Client: The target is a bacterial GCN5-like N-acetyltransferase: MVIEASGKVIGTVGYYWEHCGSNWLEAGIIIYDPDYWNGGYGTEALTLWVDYLFSSLPLARVGITTWSGNKRMMKAAEKIGMQLEGRMRKCRIVNGAYYDSIRMGVLREEWEKRTSDK

The starting minibinder is: QRVRLRRIRSDRELEDIVDYIRELVRRFKKEPGGLNIAIALLGAILMLLIEFGRDDDIEEVIDEFADEDFDDFLDDYEDNPKKTLSNIFSLFN

A model of the two together, with the target as the first chain:
Amino acid sequence: MVIEASGKVIGTVGYYWEHCGSNWLEAGIIIYDPDYWNGGYGTEALTLWVDYLFSSLPLARVGITTWSGNKRMMKAAEKIGMQLEGRMRKCRIVNGAYYDSIRMGVLREEWEKRTSDK
Amino acid sequence: QRVRLRRIRSDRELEDIVDYIRELVRRFKKEPGGLNIAIALLGAILMLLIEFGRDDDIEEVIDEFADEDFDDFLDDYEDNPKKTLSNIFSLFN
């Protein structure tokens, strides 16, 4: 699926199975142009994507994987109700420097409670 | 609500989106510290082309961007496309 803002395609959402037999996937989001990174577009798109995934698949949870230098992604995940589940130290090299791999996630019951409270 | 999620509507729209991302890859490849972003965007092209079964276009994109800057990423992609593409989802908001 693509993310559309004001008639323009600005990004992609997707997922991959960590283990299909356990209904365990990791969600993903890419916003192509940095002009759209600071306007809340990513947070809004990730909300819609997680909602779609829970409504379409028999998932107990939705997770994301990111890196410790991606403060925007970590903040977006936190804003939609994900919590930190893992920090694997020095798993990533980005521009010649070590960073951590970050795992965050939300449970179905947490998602349903959060959306029903709105 | 300023965004919506939808499917790509046509082969023409797919081609337009891929061309747009190509220009961003070329732009960020030239910028200091931009290689990380360029690699993630190249991965976004590959994911779209895989979803639409565009095998010839995948080969063309790999050939176009086969250079020393993308070599490690493209080697990883060819060894394990699924794992490699899963790793690029980390750059964005």

Consultant: All structures and effects here come from comparing computed models, not from measurements.

Client: The first round is R2N/E13L. The binder's loop residue Arg2 hydrogen-bonds to target Gly39 and Glu44, while its helical Glu13 grazes target Val9. Explain what this does to binding.

Consultant: It is predicted to impair binding, so the starting design remains the template. Asn2 makes a backbone hydrogen bond with target Ser6 instead, and Leu13 finds no steady partner. Shifting the binder's N-terminus may be the cost.

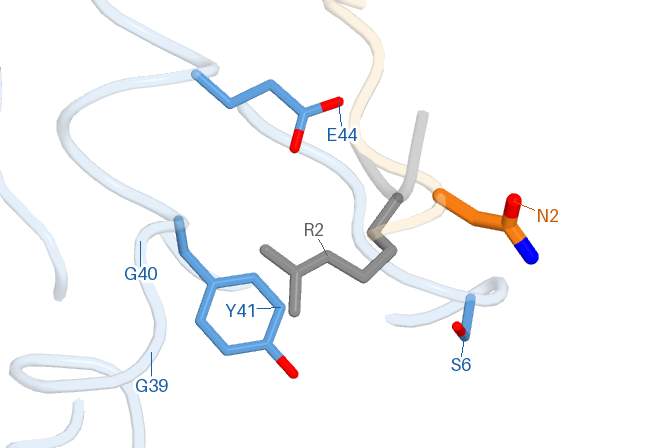
R2N near target Ser6, Gly39 and Glu44, with the old side chain gray, the new one orange and target residues blue. Here and below, any dashes link polar atoms that lie close in one sampled model; the description keeps to bonds found in a majority of the models.

Client: What would you expect from A44V/L91F? Ala44, in the binder's second helix, touches target Ile30, and Leu91, in its tail, rests on target Trp67.

Consultant: Probably no change in predicted affinity, so the template stays. Val44 also reaches target Tyr32, while Phe91 lies against target Arg92 and bonds to Trp67 through its backbone. Both larger side chains seem to fit without a net gain.

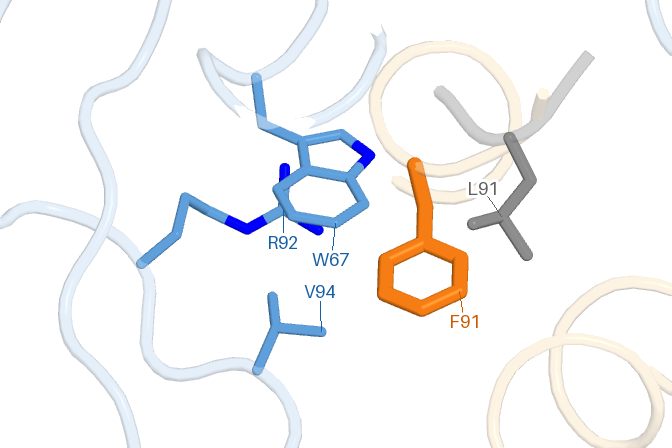
L91F near target Trp67, Arg92 and Val94, with the old binder laid onto the new pose.

Client: Is the V3I/L5F version predicted to be a better binder? Val3 sits against target Ile3, Tyr41, Glu44 and Ala45, and Leu5, on the binder's strand, against target Ile3, Val13, Leu48 and Trp49.

Consultant: No, they are predicted to be on par, and the template is kept. The binder's Ile3 adds target Leu48, and Phe5 adds target Met1 and Ala45. This hydrophobic patch apparently accepts extra bulk without rewarding it.

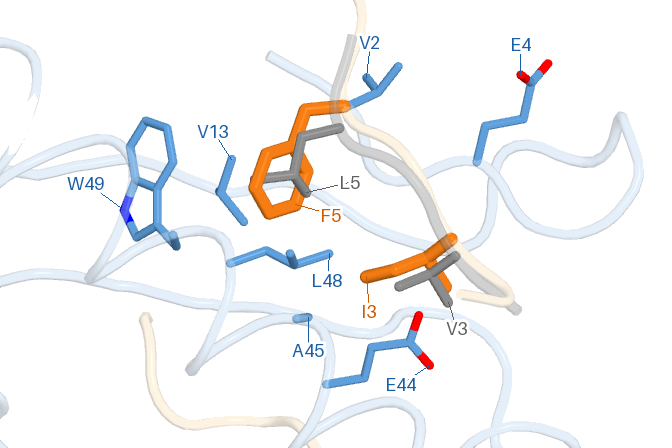
V3I/L5F among target Val13, Glu44, Ala45, Leu48 and Trp49.

Client: What does I8V/L41S do? Ile8, in a loop, contacts target Val2, and Leu41, in the second helix, contacts target Tyr32.

Consultant: It impairs modelled binding and is dropped. Val8 and Ser41 only brush their old partners. Both mutations remove nonpolar surface, which probably loosens the fit.

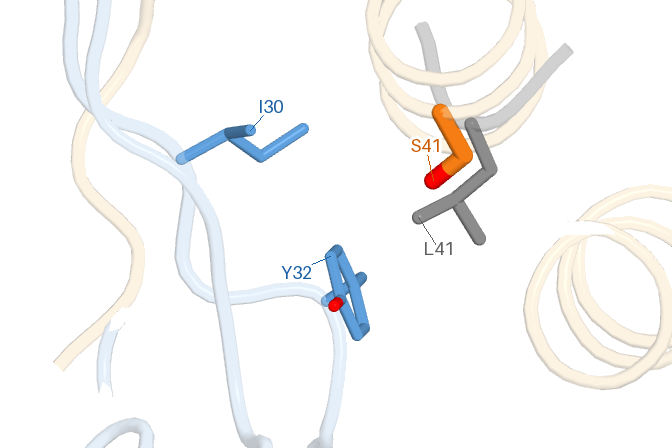
L41S beside target Ile30 and Tyr32.

Client: What would you expect from R2L/L41Y/N87D/N93P? Arg2 bonds to target Gly39 and Glu44, and Leu41 meets target Tyr32. Near the C-terminus, Asn87 grazes target Arg92 and Asn93 touches target Trp37.

Consultant: Weaker binding is predicted, so none is kept. Leu2 lies along target Gly40, Tyr41 and Glu44 but loses the Gly39 bond. The binder's Tyr41 bonds to the backbone of target Tyr32, while Asp87 and Pro93 keep the old contacts. No single mutation can be blamed.

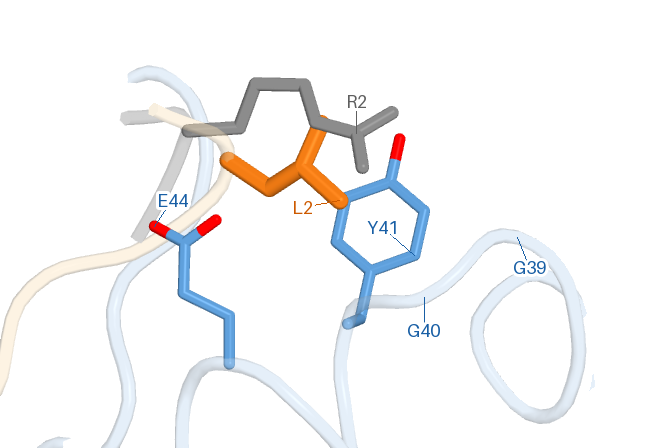
R2L beside target Gly39, Gly40, Tyr41 and Glu44.

Client: Is N36I/S86F expected to make a better binder? Asn36, in the second helix, touches target Val94, and Ser86, in the last helix, touches target Tyr16.

Consultant: No, a poorer one is predicted, and the template stands. Phe86 spreads over target Gly14, Tyr15 and Tyr16, but Ile36 has no steady contact, and the binder's Phe89 loses target Ile29. The new ring may disturb the neighboring tail.

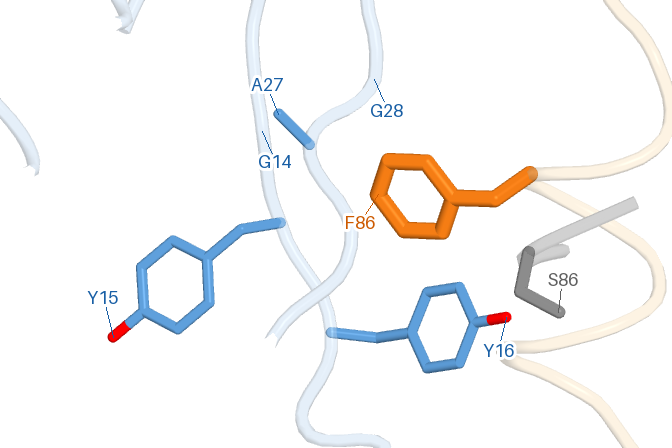
S86F near target Gly14, Tyr15 and Tyr16.

Client: Explain the effect of A44D/E51A. Ala44 meets target Ile30, and Glu51, further along the same helix, just reaches target Met1.

Consultant: It impairs predicted binding and is set aside. Asp44 gains a hydrogen bond to target Thr12, while Ala51 loses touch. The bond may not repay the cost of placing a charge against hydrophobic Ile30.

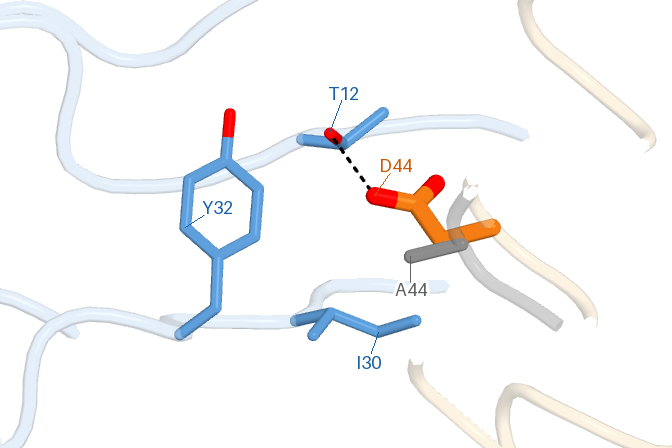
A44D among target Thr12, Ile30 and Tyr32.

Client: And what would A44K/L91F do, with Ala44 starting on target Ile30 and Leu91 on target Trp67?

Consultant: It is expected to weaken binding, so the template holds. Lys44 also bonds to target Thr12, and Phe91 contacts target Trp67 and Val94. Since A44V/L91F is neutral, the difference lies in lysine versus valine. This spot seems to dislike charge of either sign.

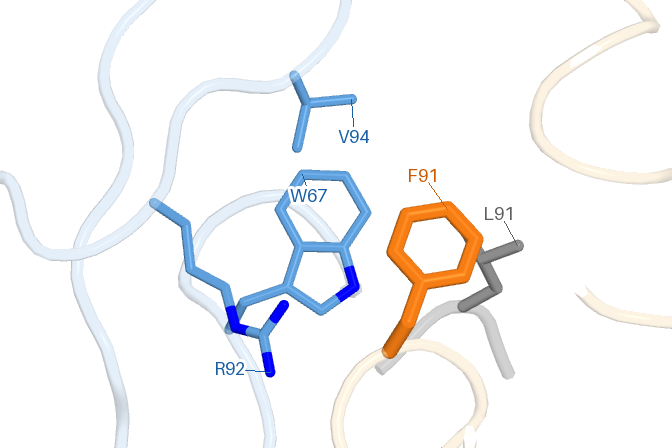
L91F near target Trp67, Arg92 and Val94, with the old binder superimposed on the new pose.

Client: Is A44V/S86R/S90N/L91F better than the template? Ala44, Ser86 and Leu91 touch target Ile30, Tyr16 and Trp67, respectively. Ser90, in the tail, contacts target Thr66 and bonds to it through its backbone.

Consultant: Yes, it is predicted to bind better and becomes the template. Val44 covers target Ile30 and Tyr32, Arg86 lies on Tyr16, and Phe91 sits on Trp67. Asn90 hydrogen-bonds to target Tyr16 and touches Thr65. Because A44V/L91F alone is neutral, the gain likely needs S86R, S90N or both, perhaps through a better polar fit around Tyr16.

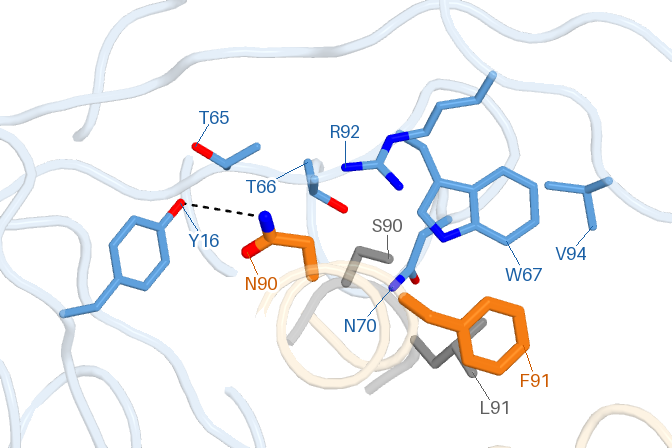
S90N/L91F near target Tyr16, Thr65, Thr66 and Trp67.

Client: What does I17P/M47V do to that template? Ile17, in the first helix, contacts target Val9 and Tyr32, and Met47, in the second, contacts target Ile30.

Consultant: It enhances predicted binding, and both mutations are carried forward. Pro17 keeps only Val9, Val47 stays on Ile30, and the binder's Tyr20 gains a hydrogen bond to target Asp33. Proline usually strains a helix, and these contacts don't clearly explain the gain, though the helix may settle differently.

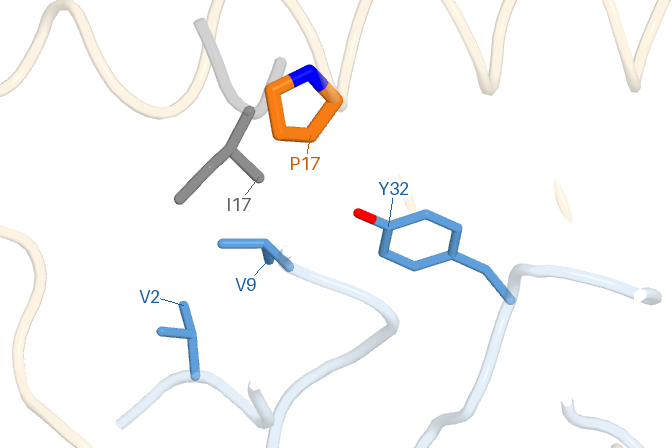
I17P near target Val2, Val9 and Tyr32.

Client: What would you expect of R7L/L41F? Arg7, just past the strand, skims target Met1 and Tyr52, and Leu41 still meets target Tyr32.

Consultant: Much weaker binding is predicted, so it is discarded. Leu7 hardly reaches Met1. Phe41 stays on Tyr32, but the binder's Leu24 and Phe28 lose target Pro34. The ring may push the first helix aside, although R7L could also contribute.

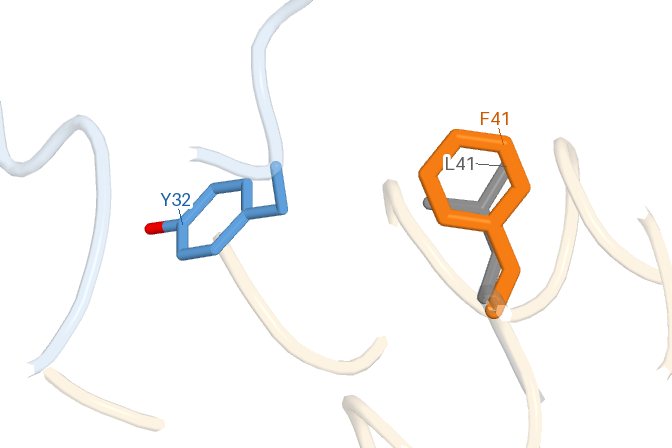
L41F beside target Tyr32.

Client: Is V3I/Y20H/N36Q/N90R an improvement? Val3 occupies its hydrophobic patch, Tyr20 bonds to target Asp33, and Asn36 to target Asn95. In this template, Asn90 bonds to the backbone of target Ala27, Ile29 and Thr65.

Consultant: No, it is predicted to be far poorer, and the template stays. The binder's Ile3 adds contacts, but His20 and Gln36 lose their hydrogen bonds. Arg90 trades its backbone network for a bond to target Tyr16 and a salt bridge with Glu18, close to the like charge of target Arg103. The lost hydrogen bonds are a plausible cause.

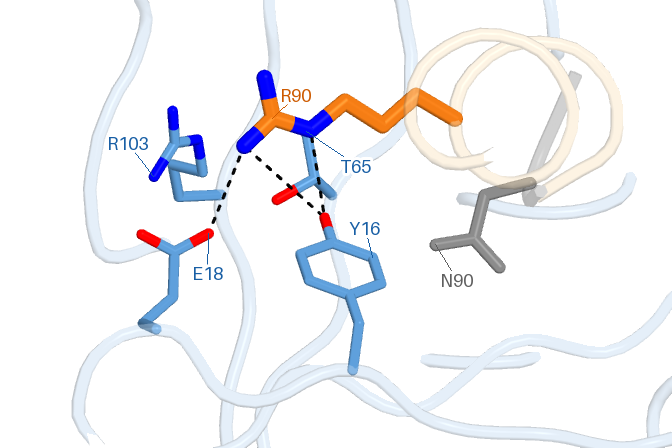
N90R near target Tyr16, Glu18, Thr65 and Arg103, with the old binder laid onto the new pose.

Client: Explain what F28I/F91Y does. Phe28, in the first helix, rests on target Pro34. Phe91 lies against target Trp67 and Val94, with backbone bonds to Trp67 and Asn70.

Consultant: It sharply impairs modelled binding and is not kept. Ile28 has no steady partner, while Tyr91 shifts to target Arg92 and loses the Asn70 bond. Either the missing ring at 28 or the added hydroxyl at 91 could be responsible.

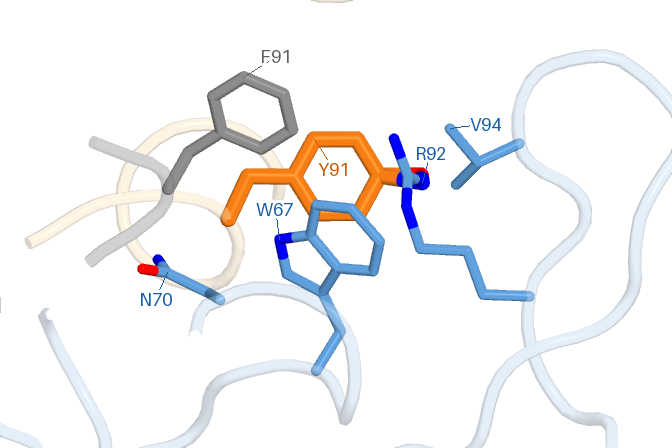
F91Y among target Trp67, Asn70, Arg92 and Val94.

Client: What would L5F/F89W do? Leu5 sits against target Ile3, Val13, Leu48 and Trp49, and Phe89, in the tail, covers target Gly14, Gly28, Ile29 and Ile30.

Consultant: It is expected to weaken binding greatly, so the template remains. The complex is too uncertain to assign new contacts. L5F is tolerated alongside V3I on the earlier template, so suspicion falls on Trp89, which may be too large for the site.

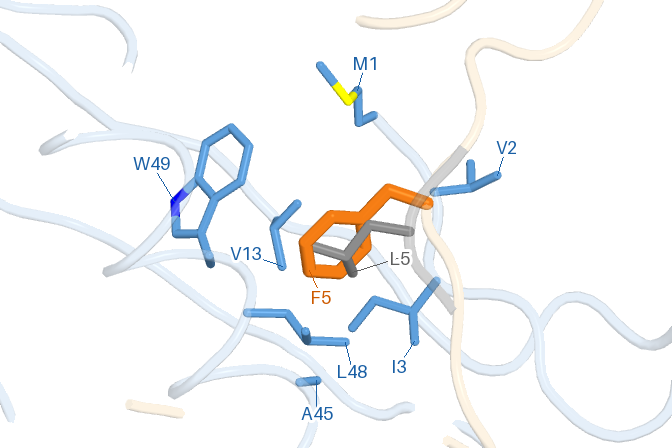
L5F near target Ile3, Val13, Leu48 and Trp49.

Client: Is R4E/Y20D/F52L/N90I predicted to bind better? Arg4, on the strand, forms a salt bridge with target Glu4, and Tyr20 contacts target Tyr32 and Asp33. Phe52, in the second helix, covers target Met1 and Val2, and Asn90 holds its backbone network.

Consultant: No, it is a poorer binder in the prediction and is dropped. The binder's Glu4 keeps the strand pairing but faces a like charge. Asp20 and Leu52 lose their partners, and Ile90 touches target Thr65, Thr66 and Arg92 without hydrogen bonds. Any of these could hurt.

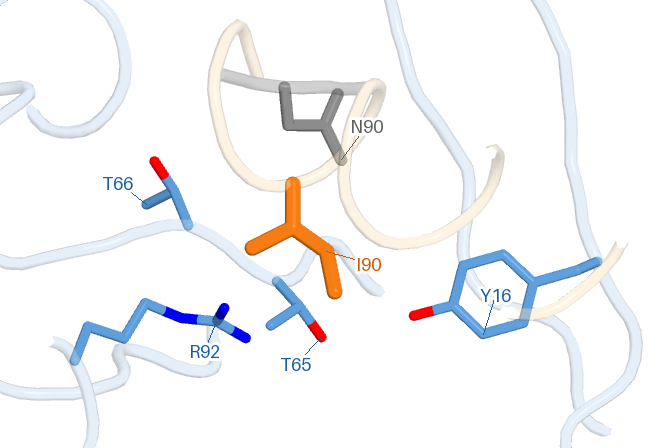
N90I near target Thr65, Thr66 and Arg92, with the old binder superimposed on the new pose.

Client: What is the effect of F89L/F91I? Phe89 covers target Gly14 and Gly28 through Ile30, and Phe91 contacts target Trp67 and Val94.

Consultant: It strongly impairs predicted binding and is not adopted. Leu89 touches only target Tyr16 and Gly28, and Ile91 merely grazes target Asn70. Glycines leave a flat surface that a ring probably covers better than a branched chain.

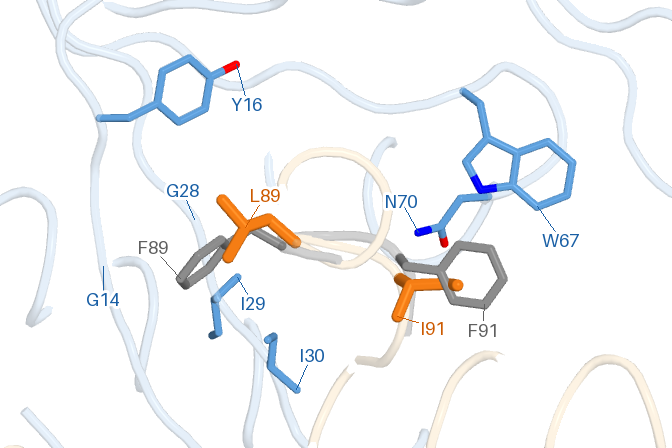
F89L/F91I near target Gly14, Tyr16, Gly28, Ile30, Trp67 and Asn70.

Client: Which design is best overall?

Consultant: The template carrying I17P/A44V/M47V/S86R/S90N/L91F, which has a confidently modelled interface and is predicted to bind better than the start: QRVRLRRIRSDRELEDPVDYIRELVRRFKKEPGGLNIAIALLGVILVLLIEFGRDDDIEEVIDEFADEDFDDFLDDYEDNPKKTLRNIFNFFN

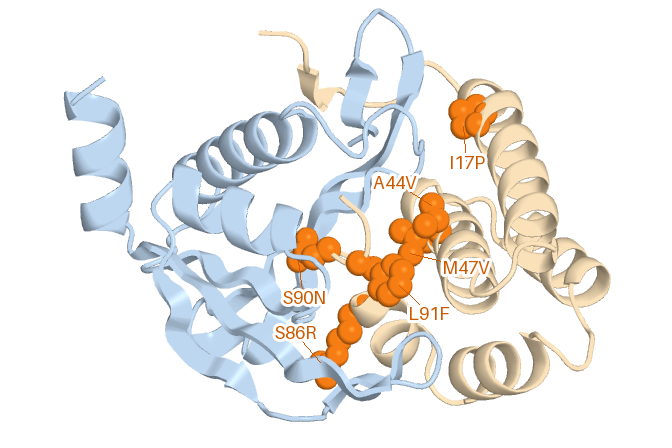
The final complex, with the target pale blue, the binder pale orange and side chains that differ from the start as orange spheres.

Client: What does this target want from a binder?

Consultant: The predictions favor a strand paired with target Val2 and Glu4, with binder Arg4 and Arg6 complementing that acid and hydrophobic residues at 3 and 5 filling the patch around target Ile3. On the helices, they favor Leu41 and small nonpolar residues at 44 and 47 against target Tyr32 and Ile30, with Tyr20 and Phe28 on target Asp33 and Pro34. Toward the C-terminus, they favor Arg86 on target Tyr16, Phe89 over the glycines, Asn90 bonding to the target's backbone, and Phe91 on target Trp67.

They argue against charge at 44, acid at 4, serine or aromatic rings at 41, and replacing Phe89 or Asn90. Mutations come in groups here, so these preferences are inferences, and an extra contact alone does not guarantee better predicted binding.